# Editing a nanobody against pantoate--beta-alanine ligase

The target was pantoate--beta-alanine ligase (AMP-forming) from unclassified Acidobacteriota, possibly just one domain of it: MVCPPVREADGLALSSRNVYLNAEERKAAIVLYRALEATRSELAAGVRDALQLQAVLQRTLGAERRARVDYAEVVDAESFEPVMRVSKPCYVLLAVFIGKTRLIDNLYIEPQSPGSEDLVFHF

The starting nanobody, numbered sequentially along its chain, was: EVQLVESGGGLVQAGESLRLSCAASGSILSDAHVGWYRQPPGKQREGVAAIFTEDLIIYAESVKGRFAISKANAKNTVYLQMNSLRPEDTAVYYCKVTYRGVSYWGQGTQVTVSS

Modelled complex:
Amino acid sequence: MVCPPVREADGLALSSRNVYLNAEERKAAIVLYRALEATRSELAAGVRDALQLQAVLQRTLGAERRARVDYAEVVDAESFEPVMRVSKPCYVLLAVFIGKTRLIDNLYIEPQSPGSEDLVFHF
Amino acid sequence: EVQLVESGGGLVQAGESLRLSCAASGSILSDAHVGWYRQPPGKQREGVAAIFTEDLIIYAESVKGRFAISKANAKNTVYLQMNSLRPEDTAVYYCKVTYRGVSYWGQGTQVTVSS
């Protein structure tokens, strides 16, 4: 299991790159965390289809004018390949430009037990 | 076209170390996601280690603490340092690079660990 990112109080993943964000970009940067939370909410509501989760990620990230998506995928934790459906441990992986600064974030997701429909989220 | 060439495989005894190298054509690794995968005899290919950025490195649970992935952007090369090798690590090891949404695979290098 990968350790969750260390986060600032508003959810922004801690990174040395954060020092390059101006005040407006710093506010915009929380969209990465918001996209991960939106994905969790869909999963908690029972959505497992990767296309629907991708749409949520893209819609959330696209609502921030300062954000340009470089990479947004849900990948299997064992094969590292994009999934069609969330059923085994996986990562939501993000790389997003906020202005000129490329930020990353991730969410690790696993079933509470093998075969369980209940999920554990590791922000 | 990105071409990937793996090297450094071979036959070793359990507990020994190997270092795999993957040379990529072109200067692309600074903007690429890189990984090592392996296919054990009679099994499906599985992920071993991947670098998304310098801040996110993922390892398969079975290799954590023993293997270390790295990349040298100036040399356009990806490495896998494999320590404390076990017979279960026997596999063909493949390098994968994903650059601008396209994935490229090497031809593989055999690693055999005898007890």

All structures and outcomes here were computed rather than measured, so read every effect on binding as a prediction.

## F52W/L56F

Our calculations indicated that F52W/L56F, a pair of edits in the binder's CDR2 loop, disfavored complex formation relative to the starting design. Binder Phe52 had rested against target Tyr71 and Leu93, and binder Leu56 against target Asn106, all on the target's strands. Both edits added bulk, but the mutant could not be placed reliably on the target, and neither edit could be blamed individually. The starting design remained the running best.

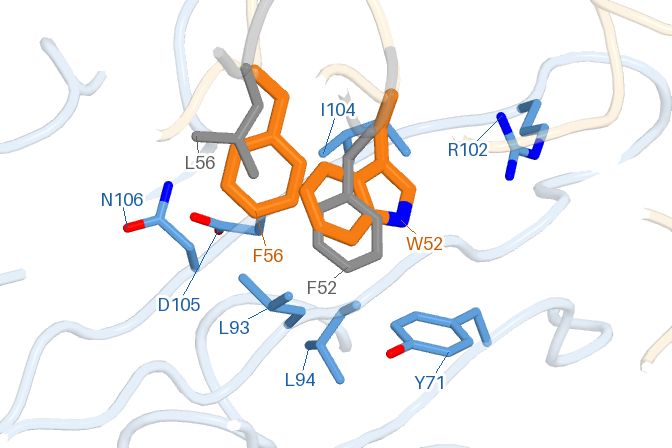
F52W/L56F, with old side chains in gray, new ones in orange, and target residues including Tyr71, Leu93 and Asn106 in blue. Throughout, dashed lines are the polar contacts of just the one model drawn; some don't hold up in repeat predictions, and the text doesn't count them.

## F52L

For F52L, predicted affinity declined from the running best. Leucine kept the position hydrophobic but gave up the flat ring that had met target Tyr71 and Leu93. No dependable binding arrangement emerged, though the result suggested that hydrophobicity alone was not enough here.

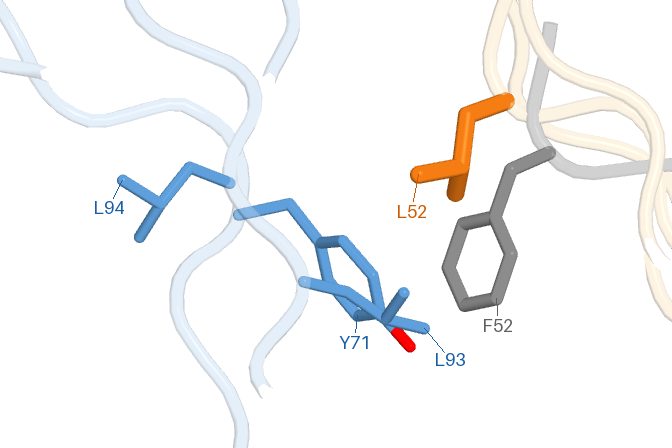
F52L beside target Tyr71, Leu93 and Leu94.

## F52W

F52W on its own was flagged for a predicted loss of affinity. Tryptophan is aromatic, like phenylalanine, but its larger ring system may have fitted less well beside target Tyr71 and Leu93. Its own contacts remained uncertain.

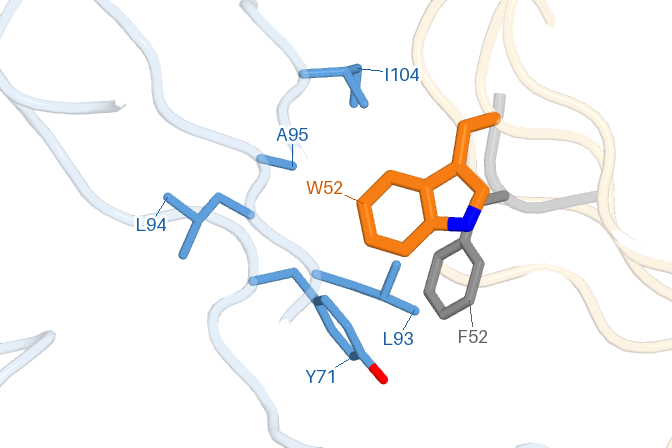
F52W with nearby target residues, including Tyr71, Leu93 and Ile104.

## T53N

The calculations indicated that T53N, also in CDR2, made the complex less favorable. Binder Thr53 had leaned on target Ile104, a nonpolar strand residue. Asparagine replaced threonine's methyl and hydroxyl with a polar amide, plausibly a poorer neighbor for isoleucine, although the modeled complex was too uncertain to confirm this.

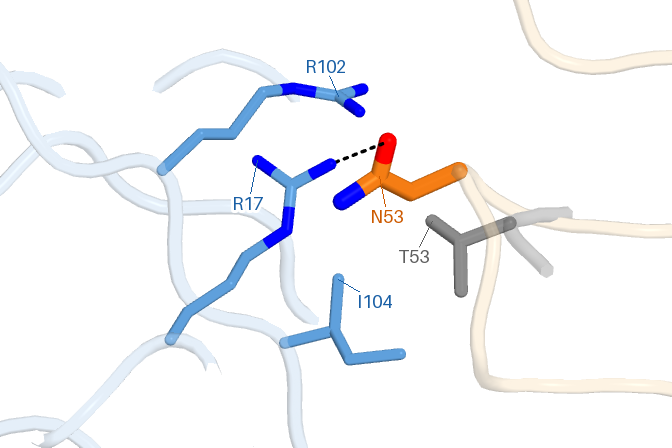
T53N near target Arg17, Arg102 and Ile104.

## T53E

Predicted affinity for T53E fell below that of the running best. Glutamate could in principle have paired with target Arg102, but no trustworthy placement supported that idea. A charge may instead have been costly where threonine had touched target Ile104. The starting design was kept.

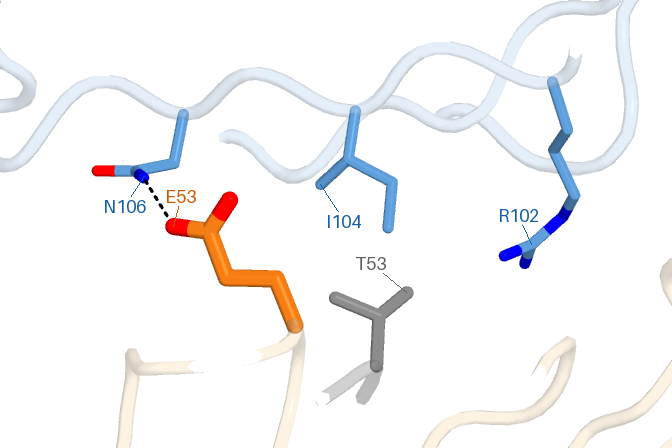
T53E alongside target Arg102, Ile104 and Asn106.

## F52I

F52I drew a flag for weaker predicted binding. Isoleucine branches close to the backbone and has no ring, so it probably could not cover target Tyr71 and Leu93 as phenylalanine had. The modeling did not settle where this mutant would sit.

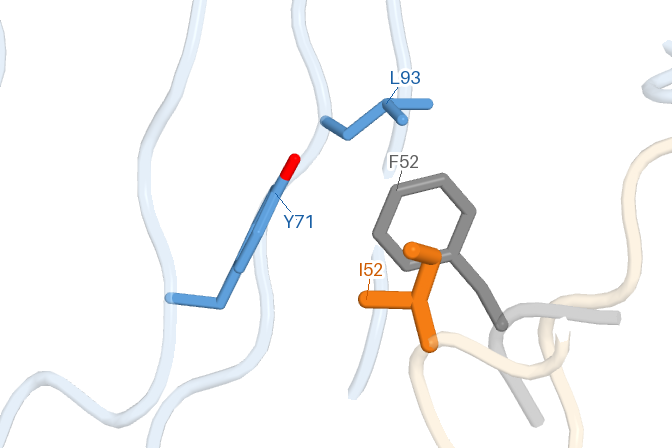
F52I next to target Tyr71 and Leu93.

## F52Y

According to our calculations, F52Y worked against complex formation. The edit added only a hydroxyl to the ring that had contacted target Tyr71 and Leu93, yet no reliable complex resulted. A hydroxyl needs both room and a hydrogen-bond partner when buried, and it may have lacked one or the other.

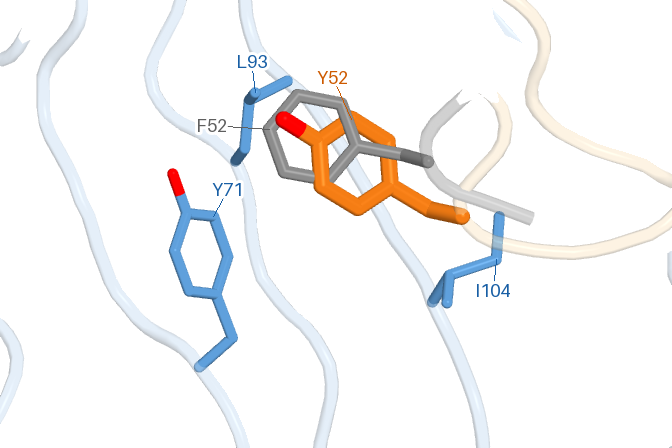
F52Y with target Tyr71, Leu93 and Ile104.

## T53V

With T53V, predicted affinity improved over the running best. Valine has nearly the shape of threonine, with a methyl in place of the hydroxyl. Binder residue 53 traded its contact with target Ile104 for contacts with Tyr71 and Arg102, while binder Leu56 picked up target Leu93.

Together with the asparagine and glutamate results, this suggested that the site preferred more nonpolar surface. T53V was carried forward.

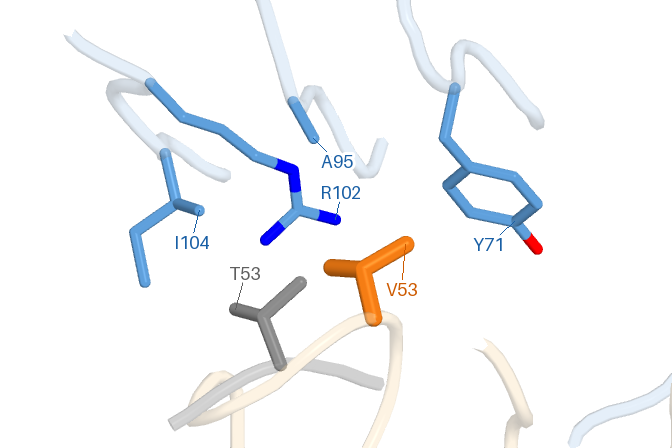
T53V near target Tyr71, Arg102 and Ile104, with the old binder laid onto the new pose.

## L56F

L56F, added to the T53V design, was flagged for a predicted drop in affinity. Binder Leu56 had been lying against target Leu93. The phenylalanine mutant had no well-defined position on the target, so its contacts could not explain the decline, and leucine stayed.

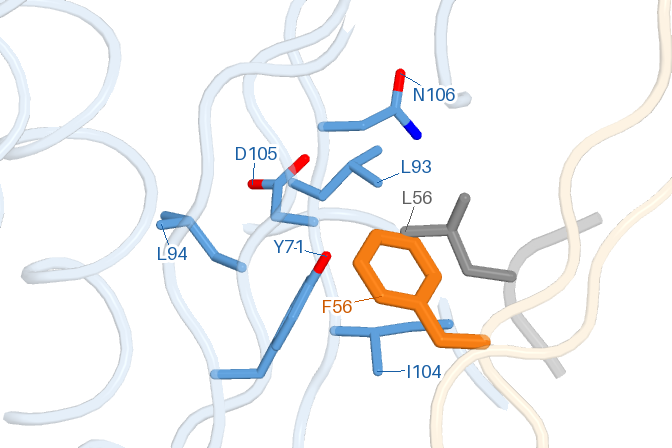
L56F among target residues including Tyr71, Leu93, Ile104 and Asn106.

## E54Q/D55N

Our calculations indicated that E54Q/D55N disfavored binding. In CDR2, binder Glu54 had only grazed target Arg102, while binder Asp55 had formed a salt bridge with target Arg17. Turning both acids into amides roughly preserved their shapes but removed their charges. Lost attraction to the arginines was a reasonable inference, though the new contacts were unresolved and neither edit was tested alone.

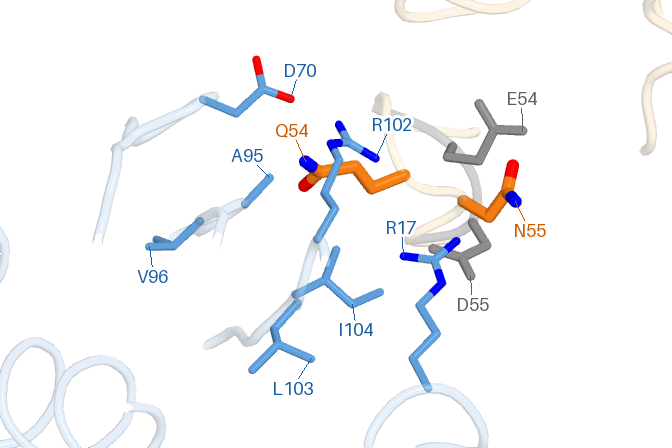
E54Q/D55N laid onto the earlier design's pose, near target Arg17, Asp70 and Arg102.

## F52L with Val53 in place

This time, predicted affinity for F52L fell far below the running best. In the T53V design, binder Phe52 touched target Phe80 as well as Tyr71 and Leu93. Leucine gave no credible arrangement, perhaps because it could not fill the space among those side chains as the ring had.

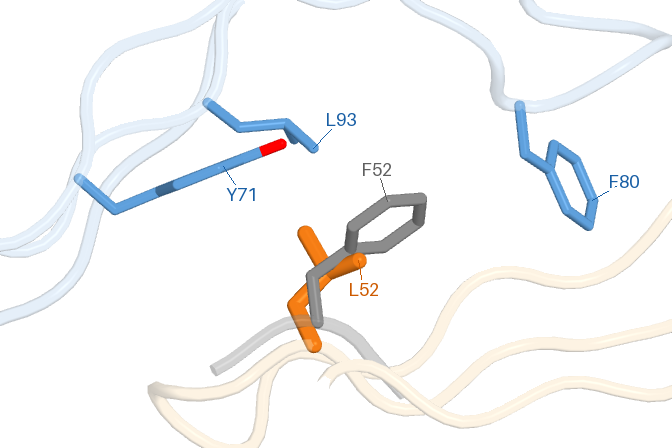
F52L laid onto the earlier design's pose, beside target Tyr71, Phe80 and Leu93.

## H33K

H33K, in CDR1, was flagged for a large predicted gain in affinity. Binder His33 had rested on target Tyr71. Lysine instead reached a target loop, forming a salt bridge with Glu81 and a hydrogen bond to the backbone of Phe80. Its long, flexible, positively charged side chain appeared well suited to this acidic region.

Elsewhere, binder Tyr37 gained a hydrogen bond to the backbone of target Ser79, binder Phe52 reached target Val75, and binder Glu54 formed a salt bridge with target Arg102. The running best became H33K/T53V.

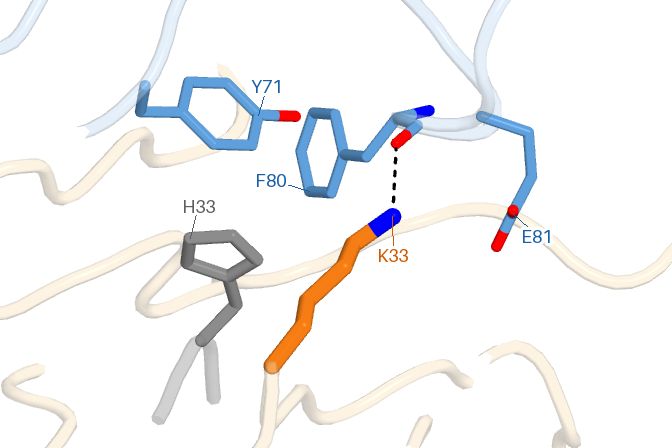
H33K with target Tyr71, Phe80 and Glu81.

## E54R/R100G

The calculations indicated that E54R/R100G strongly disfavored the complex. Binder Glu54 had been paired with target Arg102, whereas binder Arg100, in CDR3, had no consistent partner on the target. Reversing the charge at 54 could have caused repulsion, and glycine could have loosened CDR3. Without separate mutants or a reliable model, the two effects could not be told apart.

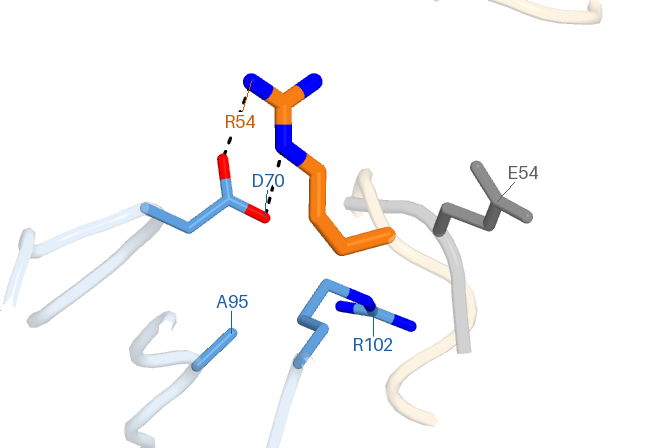
The E54R edit near target Asp70, Ala95 and Arg102.

## F52T

F52T brought a steep decline in predicted affinity. By now binder Phe52 sat in a hydrophobic cluster of target Tyr71, Val75, Phe80 and Leu93. Threonine, short and partly polar, probably left much of that surface uncovered, although the mutant's placement was unclear.

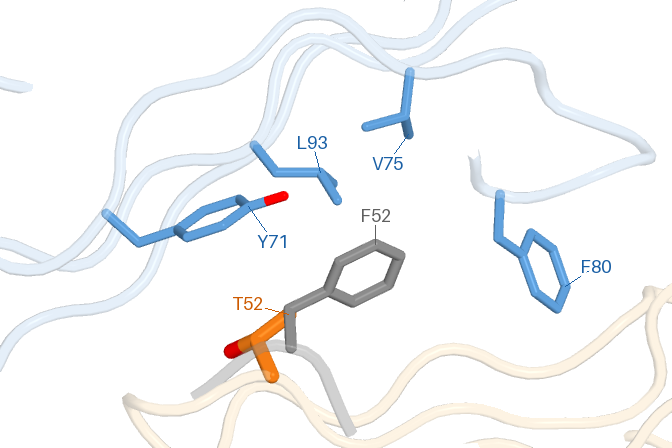
F52T laid onto the earlier design's pose, with target Tyr71, Val75, Phe80 and Leu93.

## K33I/F52G

K33I/F52G was flagged for a large predicted loss of affinity. An isoleucine side chain could make neither binder Lys33's salt bridge to target Glu81 nor its hydrogen bond to the target Phe80 backbone. Glycine, meanwhile, left nothing to fill the hydrophobic cluster around position 52. Either loss might have mattered, and no convincing complex emerged. H33K/T53V remained the running best.

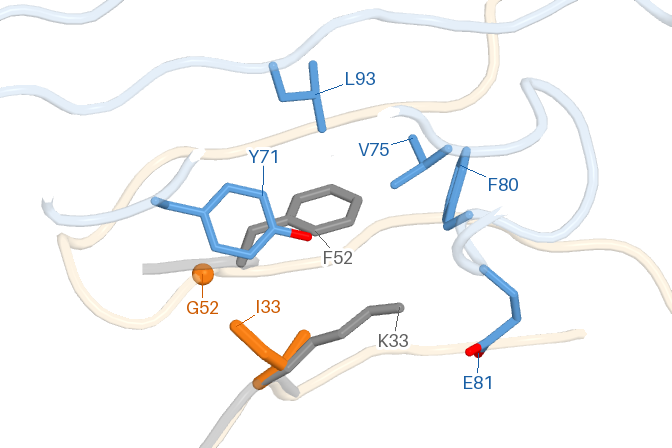
K33I/F52G laid onto the earlier design's pose, near target Tyr71, Val75, Phe80, Glu81 and Leu93.

## L56F with Lys33 and Val53 in place

Our calculations indicated that L56F strongly disfavored complex formation in this setting. Binder Leu56 had contacted target Tyr71, Leu93 and Ile104, and phenylalanine kept the latter pair but lost Tyr71. Binder Glu61 and Lys64 also gained hydrogen bonds to the backbone of target Met1. The rigid ring may have fitted poorly in this version of the loop, but these contact changes did not explain so large a decline.

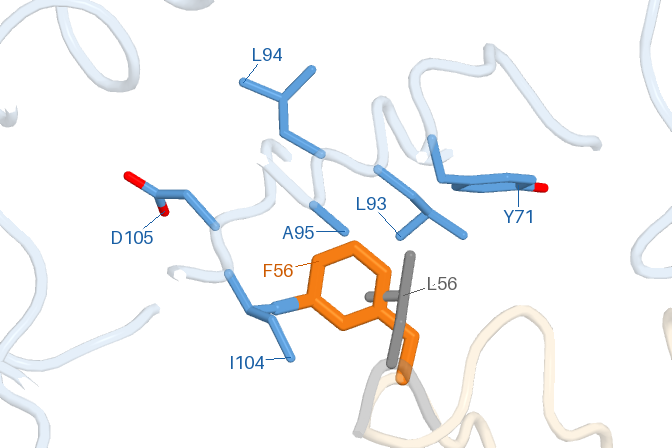
L56F beside target residues including Tyr71, Leu93 and Ile104.

## V53Y/L56F

For V53Y/L56F, predicted affinity rose far above the running best. Binder Val53 had most recently touched target Asp70 and Tyr71, and tyrosine retained the Tyr71 contact. Binder Phe56 kept leucine's partners, target Tyr71, Leu93 and Ile104, and extended to Val2, Asp105 and Asn106.

Other contacts shifted too. Binder Lys33 left target Phe80 and Glu81 for a salt bridge with Glu73. Binder Asp55 gained a hydrogen bond to target Tyr71 and a salt bridge with Arg102, while binder Phe52 lost contact with target Tyr71.

L56F alone had fared much worse on the same background, so Tyr53 made the difference when Phe56 was present. It may have repositioned the loop so that the ring at 56 could settle. V53Y was not tested alone, which left open whether it needed Phe56. Both edits were carried forward.

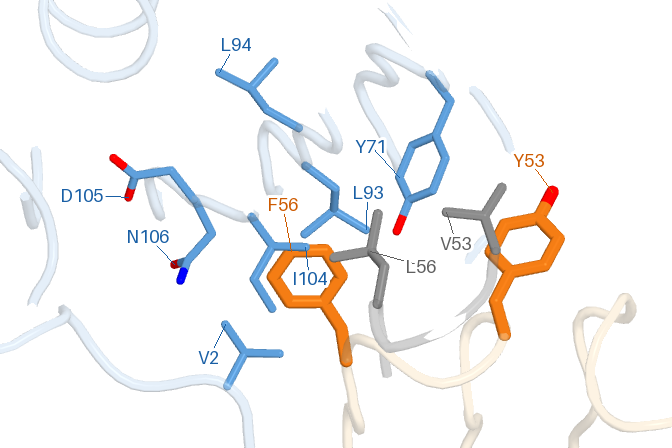
V53Y/L56F with target residues including Val2, Tyr71, Leu93, Ile104 and Asn106.

## F52W with Lys33, Tyr53 and Phe56 in place

F52W was flagged for lower predicted affinity than the running best. Tryptophan kept phenylalanine's contacts with target Val75, Phe80 and Leu93, added Tyr71, and formed a hydrogen bond to Glu73. However, binder Tyr37 lost its hydrogen bond to the target Ser79 backbone, and binder Lys64 lost touch with target Met1. The larger ring may have bought local contacts at the expense of the wider fit, and the edit was dropped.

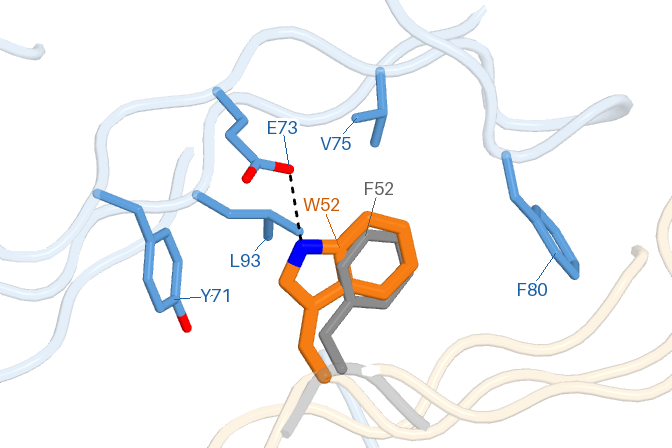
F52W among target Tyr71, Glu73, Val75, Phe80 and Leu93.

## What this target wants from a binder

The best design overall carried H33K/T53Y/L56F and was predicted to bind far better than the start, with a confidently modeled interface.

Its sequence was: EVQLVESGGGLVQAGESLRLSCAASGSILSDAKVGWYRQPPGKQREGVAAIFYEDFIIYAESVKGRFAISKANAKNTVYLQMNSLRPEDTAVYYCKVTYRGVSYWGQGTQVTVSS

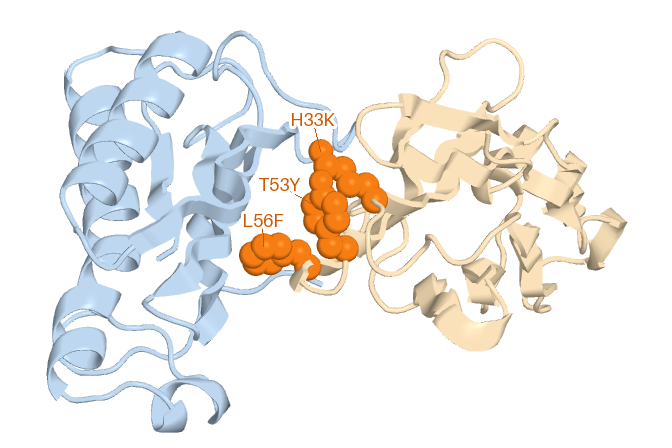
The whole final complex, with the target in pale blue, the binder in pale orange and the H33K/T53Y/L56F side chains as orange spheres.

The predictions favored an aromatic CDR2 laid across the target's strands. Binder Phe52 covered target Val75, Phe80 and Leu93, and it outperformed every replacement tried. Position 53 seemed to need nonpolar surface against target Tyr71, supplied first by valine and then by tyrosine's ring. Binder Phe56 spread over the patch around target Leu93 and Ile104, but was favored only alongside Tyr53.

Around that core, the models favored complementary charges: binder Lys33 with target Glu73, binder Lys96 with target Glu81, and binder Asp55 with target Arg102. Positions that were never edited also carried the modeled interface. Binder Tyr37, Ala50 and Ile58 gathered around target Phe80, and binder Gly47 and Ile57 made backbone hydrogen bonds with target Glu78 and Val2, respectively.

The predictions argued against resizing Phe52, placing asparagine or glutamate at 53, or introducing Phe56 without Tyr53. They also favored keeping the acids at 54 and 55, although that evidence came only from paired edits.